Researcher: The target is an RNA 2',3'-cyclic phosphodiesterase from the Parcubacteria group, or possibly one domain of it: MIRLFIAVPIPENIRNLIEGLVSELQGVPGLPKDIRFVPPENWHFTLTFLGYQNESAIPFVENSIRLLFHSNVLQNIRIEFERLIYGPVNRAPRMLWLTTSKRTSEELGRIKKSLEDELESKGVKWQRELRPYQAHLTLARFEPVPAKNLPKIERELGWEYETKEIHLMKSVLKRTGAEYEILL

The starting minibinder is: DFLKYLTPDERKVYFTAQKFKKGKITQEEFANFLIRFKKEYFKKYGNSEALYDGGFFSPDFYDYFLQ

A model of the two together, with the target as the first chain:
């Protein structure tokens, strides 16, 4: 069994901006002392989490992604960062997220749908998410706390980039955290 | 005291992840637990809104408990 997900990567210029934000956040008083920032090599936007799959599924997943590259479905994807927020919403916060504009989530949502329809037609099995897609990048994790106990760090981000890249990712859960490898 | 902000199902994952981090179970044993846990969770909740409380639609759910 191999743990798979499909993701949009972060280009170097945006990675540098996120690193600057992380540096600023490390100086903010009142953030949880157990806070752990996601290592830069793991930054991504998840399109589809396939979970544990038989390794025989890999060629079918790769072919589904390649079909998007050869179709008019996959165009220059415009990623518009919107806000730094605490997440998840509607529960005690336990993460820092970078969110995107509604336009970005809708565009990625259409790509996600086309990809997942192709995966399903090829017999790949996973649990499809029925909610509208909302793109986010997980920046940090911490033990859940009441929102009132957290500093006010929410801010607007004005960063954007364009990409045509979608990666098939292998994930290995190690005792020290998740390690990711690009398969495609 | 953060455990009170976790559901009973999330607590099962948390404590199993602690066993894994402490070397009390192997990587394969942890992976097999997560596979069975996901199947049982989806069987229990079906297509209800509670599926989305579990966070099984991104790597965040599992990665969260290992950091």
């Amino acid at each position: 069994m191999i743990r798979l997900f499909i993701a949009v990567p972060i280009p170097e210029n945006i990675r540098n901006l996120i690193e600057g934000l992380v540096s600023e956040l490390q100086g903010v008083p009142g953030l949880p002392k157990d806070i752990r920032f996601v290592p830069p090599e793991n930054w991504h936007f998840t399109l589809t989490f396939l979970g544990y799959q038989n390794e025989s599924a890999i060629p079918f997943v790769e072919n589904s992604i390649r079909l998007l590259f050869h179709s008019n479905v996959l165009q220059n994807i415009r990623i518009e960062f919107e806000r730094l927020i605490y997440g998840p919403v509607n529960r005690a916060p336990r993460m820092l997220w970078l969110t995107t504009s509604k336009r970005t989530s809708e565009e990625l949502g259409r790509i996600k749908k086309s990809l997942e329809d192709e995966l399903e037609s090829k017999g790949v099995k996973w649990q499809r998410e029925l909610r509208p897609y909302q793109a986010h990048l997980t920046l940090a994790r911490f033990e859940p706390v009441p929102a009132k106990n957290l500093p006010k760090i929410e801010r607007e981000l004005g960063w954007e980039y364009e990409t045509k890249e979608i990666h098939l990712m292998k994930s290995v859960l190690k005792r020290t955290g998740a390690e990711y490898e690009i398969l495609l | 005291d953060f455990l009170k902000y976790l559901t009973p199902d999330e607590r099962k994952v948390y404590f199993t992840a602690q066993k894994f981090k402490k070397g009390k179970i192997t990587q394969e044993e942890f992976a097999n637990f997560l596979i069975r846990f996901k199947k049982e969770y989806f069987k229990k909740y079906g297509n209800s809104e509670a599926l989305y409380d579990g966070g099984f639609f991104s790597p965040d759910f599992y990665d969260y408990f290992l950091q």

Modeller: All structures and outcomes here are computed, so they describe predicted binding rather than anything measured.

Researcher: Take the binder mutant Gln27Glu + Asp63Glu. Gln27 hydrogen-bonds to the backbone of target Leu173, while Asp63 pairs with target Arg3 and Arg141 and contacts Ala178 and Tyr180. What happens?

Modeller: Predicted binding is about the same, so the start remains the running best. Glu27 trades its hydrogen bond for a salt bridge with target Lys174. Glu63 keeps both arginine partners, suggesting room for either acid.

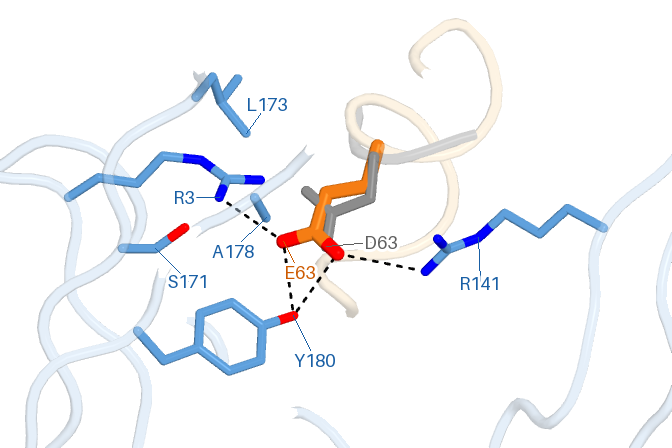
Asp63Glu near target Arg3, Arg141 and Tyr180, with the old side chain gray, the new one orange and target residues blue. Each close-up shows one of several predicted models, with close polar atoms joined by dashes; the discussion ignores those that don't recur across predictions.

Researcher: And Tyr5Arg + Asp60Gly? Tyr5, in a loop, touches target Arg91, Ala92, Pro144 and Pro146. Asp60, in helix 4, hydrogen-bonds to target His136 and Thr138 and pairs with Arg141.

Modeller: Predicted binding is far weaker. Arg5 makes only a hydrogen bond to the backbone of target Pro144, and Gly60 reaches Arg141 only through its own backbone. Losing the ring's packing or the acid's polar network could each contribute.

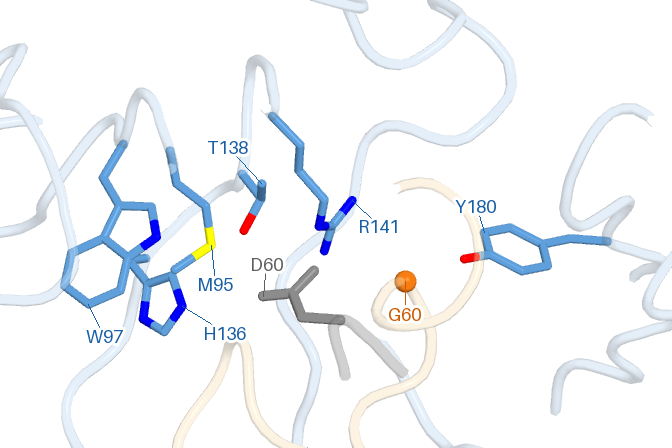
Asp60Gly beside target His136, Thr138 and Arg141.

Researcher: What about Ile35Asn + Phe57Trp? Ile35, in helix 2, rests against target Met1 and Tyr52, and the loop residue Phe57 lies along target Gln127, Arg128 and Glu129.

Modeller: That is expected to hurt. Asn35 keeps only target Tyr52 and Trp57 only Glu129, while the binder's own Tyr52 loses its hydrogen bond to the target's Leu130 backbone. A polar amide and a bulkier ring may fit these surfaces less closely.

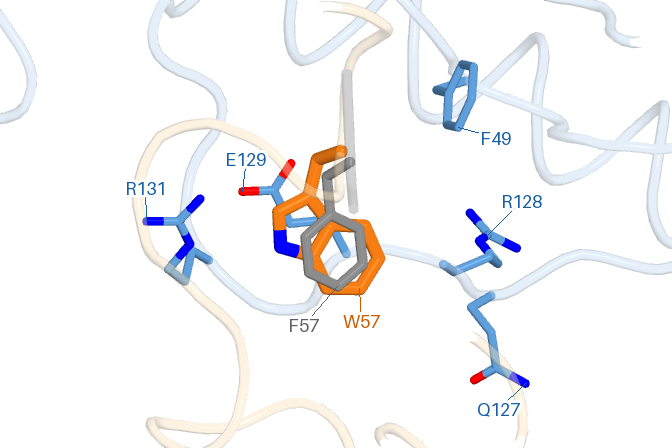
Phe57Trp next to target Gln127, Arg128 and Glu129.

Researcher: In Phe2Asp + Lys21Asp, Phe2 starts out against target Glu143 and Pro144, and Lys21, in helix 1, just grazes target Arg175.

Modeller: The pair is predicted to impair binding severely. No reliable pose emerges, so new contacts can't be read. Replacing a ring with a negative charge beside target Glu143 is one plausible cause.

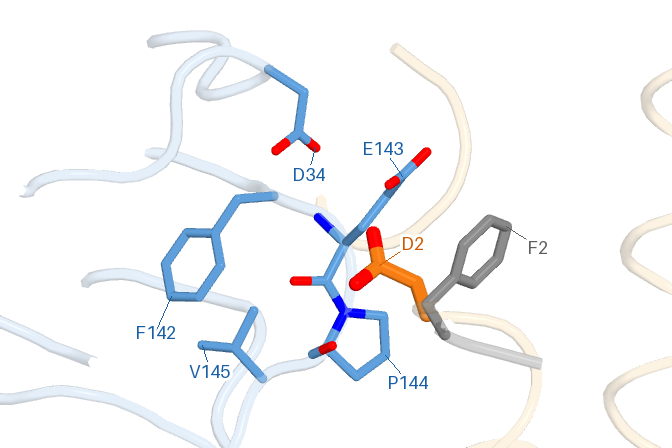
Phe2Asp near target Glu143 and Pro144, with the mutant laid onto the earlier pose.

Researcher: How does Leu34Glu + Asp60Glu fare? Leu34, in helix 2, leans on target Tyr52, and Asp60 has its network with target His136, Thr138 and Arg141.

Modeller: Predicted binding hardly changes, and the mutant isn't kept. The pose shifts: Glu60 merely rests against target Arg141, while Glu34 stays on target Tyr52 and gains a salt bridge with Arg3. That bridge may offset the lost network.

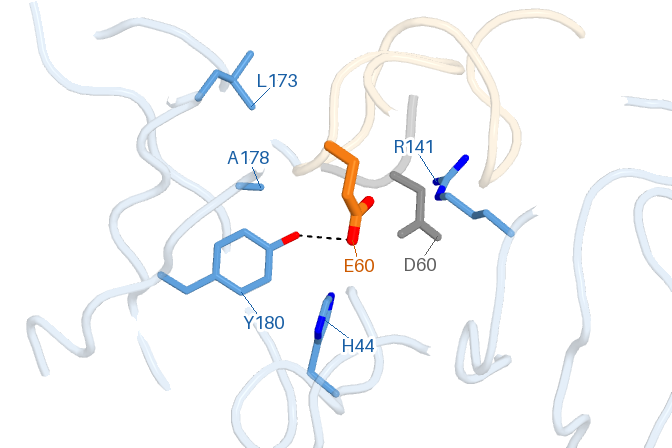
Asp60Glu near target Arg141, with the old binder laid onto the new pose.

Researcher: Consider Glu10Asp + Tyr52Phe. Glu10, in helix 1, pairs with target Arg91 and Arg94. Binder Tyr52, in helix 3, lies along target Glu129 to Arg131 and hydrogen-bonds to the Leu130 backbone.

Modeller: These swaps are predicted to diminish binding. The shorter Asp10 reaches only target Arg91, and Phe52 sits against target Arg94 instead. The missing hydroxyl may have held the ring on its original loop.

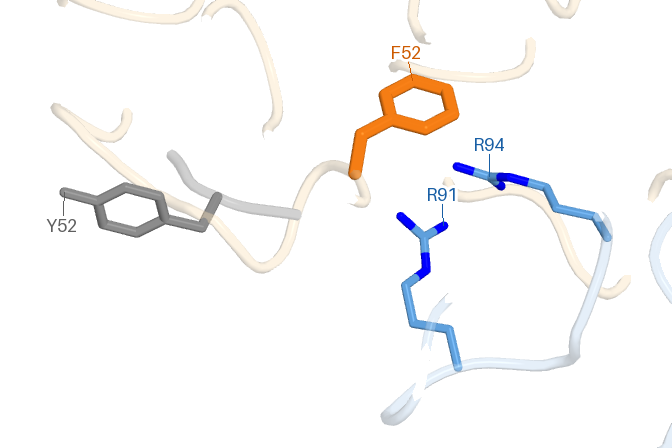
Tyr52Phe near target Arg91 and Arg94, with the old binder laid onto the new pose.

Researcher: And Phe42Gln + Tyr52Glu? Phe42, in helix 2, touches target Gln127, and binder Tyr52 has those same loop contacts.

Modeller: Predicted binding is weaker. Gln42 adds a hydrogen bond to target Gln127, but Glu52 leaves the loop and only brushes target Arg91. Binder Phe57 also loses target Arg128 and Glu129. As with the phenylalanine mutant, this suggests tyrosine helps seat this part of the binder.

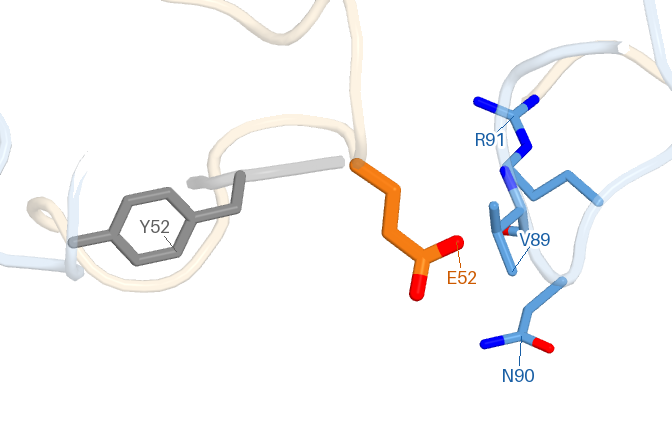
Tyr52Glu near target Asn90 and Arg91, with the old binder laid onto the new pose.

Researcher: What of Ser58Asp + Tyr62Glu? Ser58, in a loop, scarcely meets target Thr46 and Phe49. Tyr62, in helix 4, lies against target Arg3 and Phe49.

Modeller: Predicted binding is stronger, making this the running best. Asp58 contacts target Thr46, Glu62 forms a salt bridge with target Arg3, and binder Pro59 gains a backbone hydrogen bond to that arginine. Charge pairing probably helps, though neither swap is isolated.

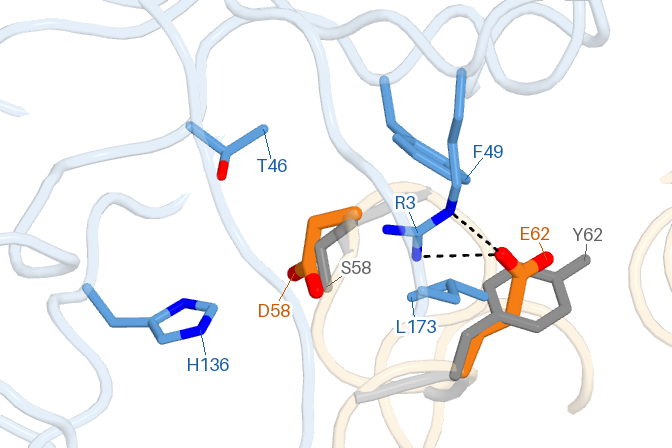
Ser58Asp + Tyr62Glu around target Arg3, Thr46 and Phe49.

Researcher: On that design, take Phe2Leu + Glu62Phe. Phe2 covers target Glu143 and Pro144, and Glu62 pairs with target Arg3.

Modeller: The combination is predicted to impair binding. Leu2 retains only target Pro144, and Phe62 makes little contact with target Arg3 or Phe49. Both the smaller packing surface and the missing salt bridge could matter.

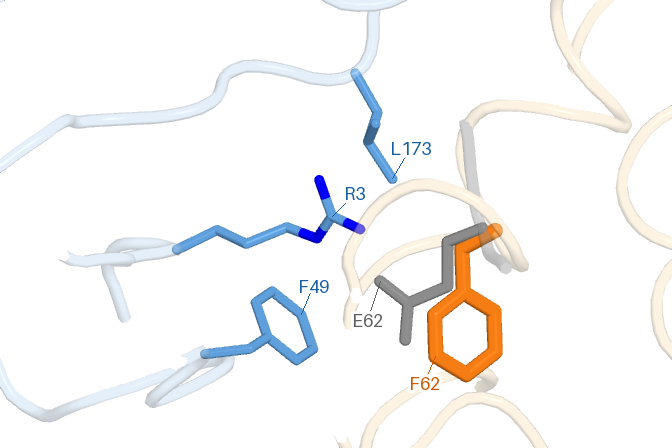
Glu62Phe beside target Arg3 and Phe49.

Researcher: How about Gly54Ser + Asp63Glu? Gly54, in helix 3, skims target Arg91 and Arg94. In the running best, Asp63 pairs with target Arg3 and hydrogen-bonds to Tyr180.

Modeller: This is predicted to boost binding, and both swaps carry forward. Ser54 makes a backbone hydrogen bond to target Arg94. Glu63 bridges target Arg3 and Arg141, hydrogen-bonds to Ser171 and Tyr180, and touches Leu173 and Ala178. Its reach may help here, but the earlier Asp63Glu mutant was neutral, so the gain may depend on context or on Ser54.

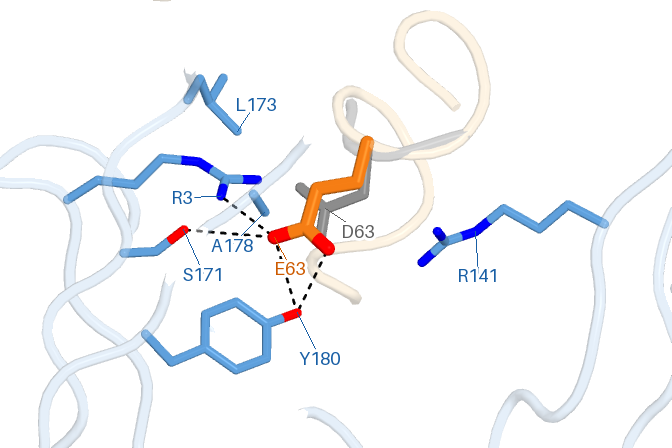
Asp63Glu among target Arg3, Arg141, Ser171 and Tyr180.

Researcher: Then Asn47Tyr + Leu66Val? Asn47, in a loop, touches target Leu130 and hydrogen-bonds to its backbone. Leu66, in helix 4, rests on target Leu173.

Modeller: The pair is expected to help and joins the running best. Tyr47 stays against target Leu130 but hydrogen-bonds to the Arg128 backbone, while Val66 meets target Gly177. The ring may cover the leucine better, although the contacts don't clearly explain the gain.

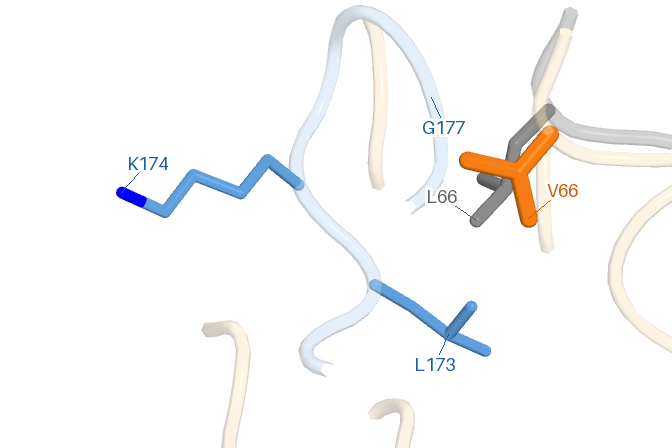
Leu66Val near target Leu173 and Gly177.

Researcher: What does Ala31Lys + Tyr47Phe do? Ala31, in helix 2, touches target Tyr52, and Tyr47 contacts target Arg128 and Leu130.

Modeller: It leaves predicted binding essentially level, so the running best stands. Lys31 still touches target Tyr52, and Phe47 keeps Leu130 without the hydrogen bond. That hydroxyl therefore seems dispensable, at least alongside Lys31.

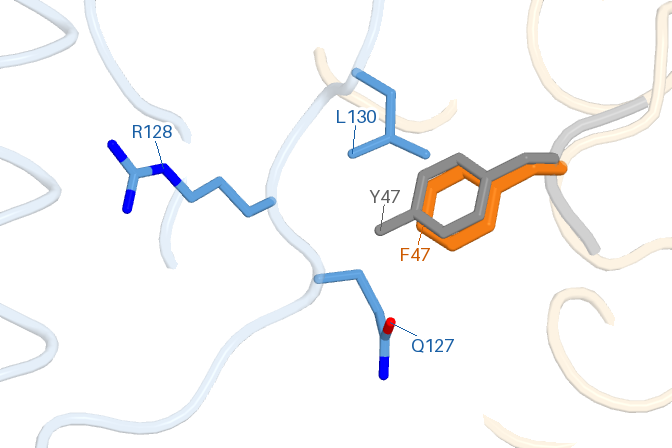
Tyr47Phe beside target Arg128 and Leu130.

Researcher: And Phe42Tyr + Phe57Tyr? Both phenylalanines touch target Gln127, and Phe57 also covers Arg128 and Glu129.

Modeller: Adding these hydroxyls is expected to hurt. Neither gains a hydrogen bond to the target, and Tyr57 loses Arg128. Binder Tyr47 and Tyr52 lose their bonds to the target's backbone, so the extra polar groups may unsettle the neighbouring rings.

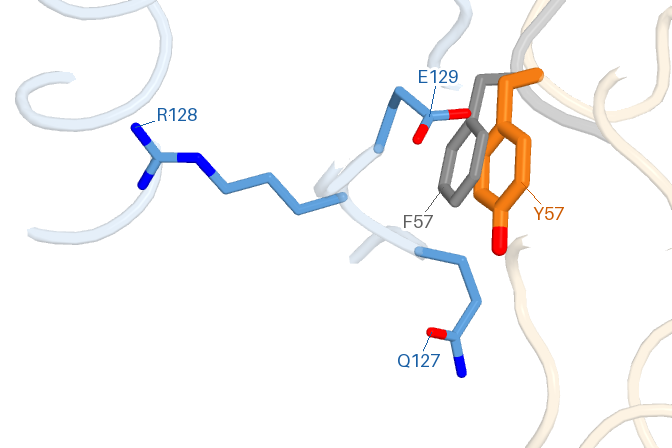
Phe57Tyr along target Gln127, Arg128 and Glu129.

Researcher: Take Ile35Pro + Glu62Met. Ile35 contacts target Met1 and Tyr52, while Glu62 pairs with target Arg3 and touches Phe49.

Modeller: Predicted binding is much weaker. Pro35 loses target Met1, and Met62 only grazes target Arg3 and Leu173. The salt bridge is gone, and proline, lacking a backbone NH, may also distort helix 2.

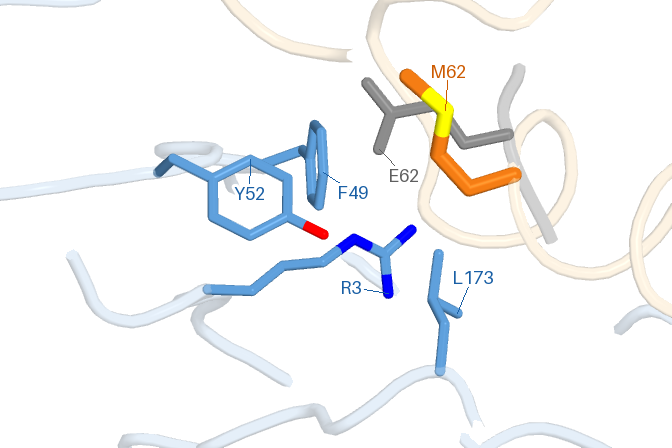
Glu62Met near target Arg3, Phe49 and Leu173.

Researcher: What about Tyr47Trp + Ser54Glu? Tyr47 contacts target Arg128 and Leu130, and Ser54 now only skims target Arg91 and Arg94.

Modeller: This mutant is predicted to diminish binding. Trp47 keeps only target Leu130, and Glu54 forms no salt bridge with either arginine. Binder Tyr52 also loses its bond to the Leu130 backbone. Since Phe47 was tolerated, tryptophan's bulk or Glu54 is a likelier cause than the missing hydroxyl.

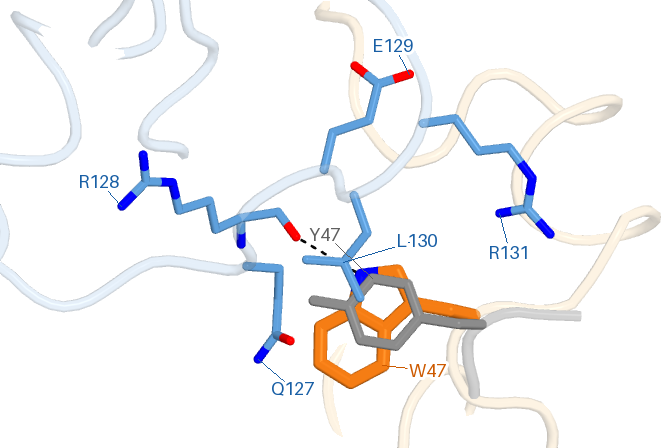
Tyr47Trp beside target Arg128, Leu130 and Arg131.

Researcher: Which design comes out best overall?

Modeller: The one carrying Asn47Tyr + Gly54Ser + Ser58Asp + Tyr62Glu + Asp63Glu + Leu66Val. Its predicted binding is far stronger than the start's, with a confidently modelled interface: DFLKYLTPDERKVYFTAQKFKKGKITQEEFANFLIRFKKEYFKKYGYSEALYDSGFFDPDFEEYFVQ

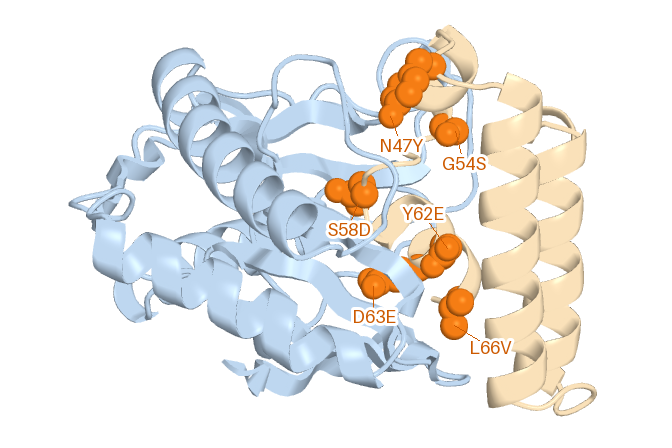
The final complex, with the target pale blue, the binder pale orange and side chains that differ from the start as orange spheres.

Researcher: So what does this target want from a binder?

Modeller: Because the swaps came in pairs, individual preferences are inferences. The predictions favor acids on helix 4: Asp60 by target Thr138 and Arg141, Glu62 by Arg3, and Glu63 spanning both arginines. Elsewhere, binder Glu10 suits target Arg91 and Arg94.

They also favor binder rings along the target's Gln127 to Arg131 loop: Phe42, Tyr52, Phe57, and tyrosine or phenylalanine at 47. Binder Phe2 and Tyr5 cover the patch around target Pro144, and Ile35 covers target Met1 and Tyr52.

The predictions argue against an uncharged residue at binder position 62, glycine at 60, asparagine or proline at 35, replacing the rings at 2, 5 or 52, and enlarging those at 47 or 57.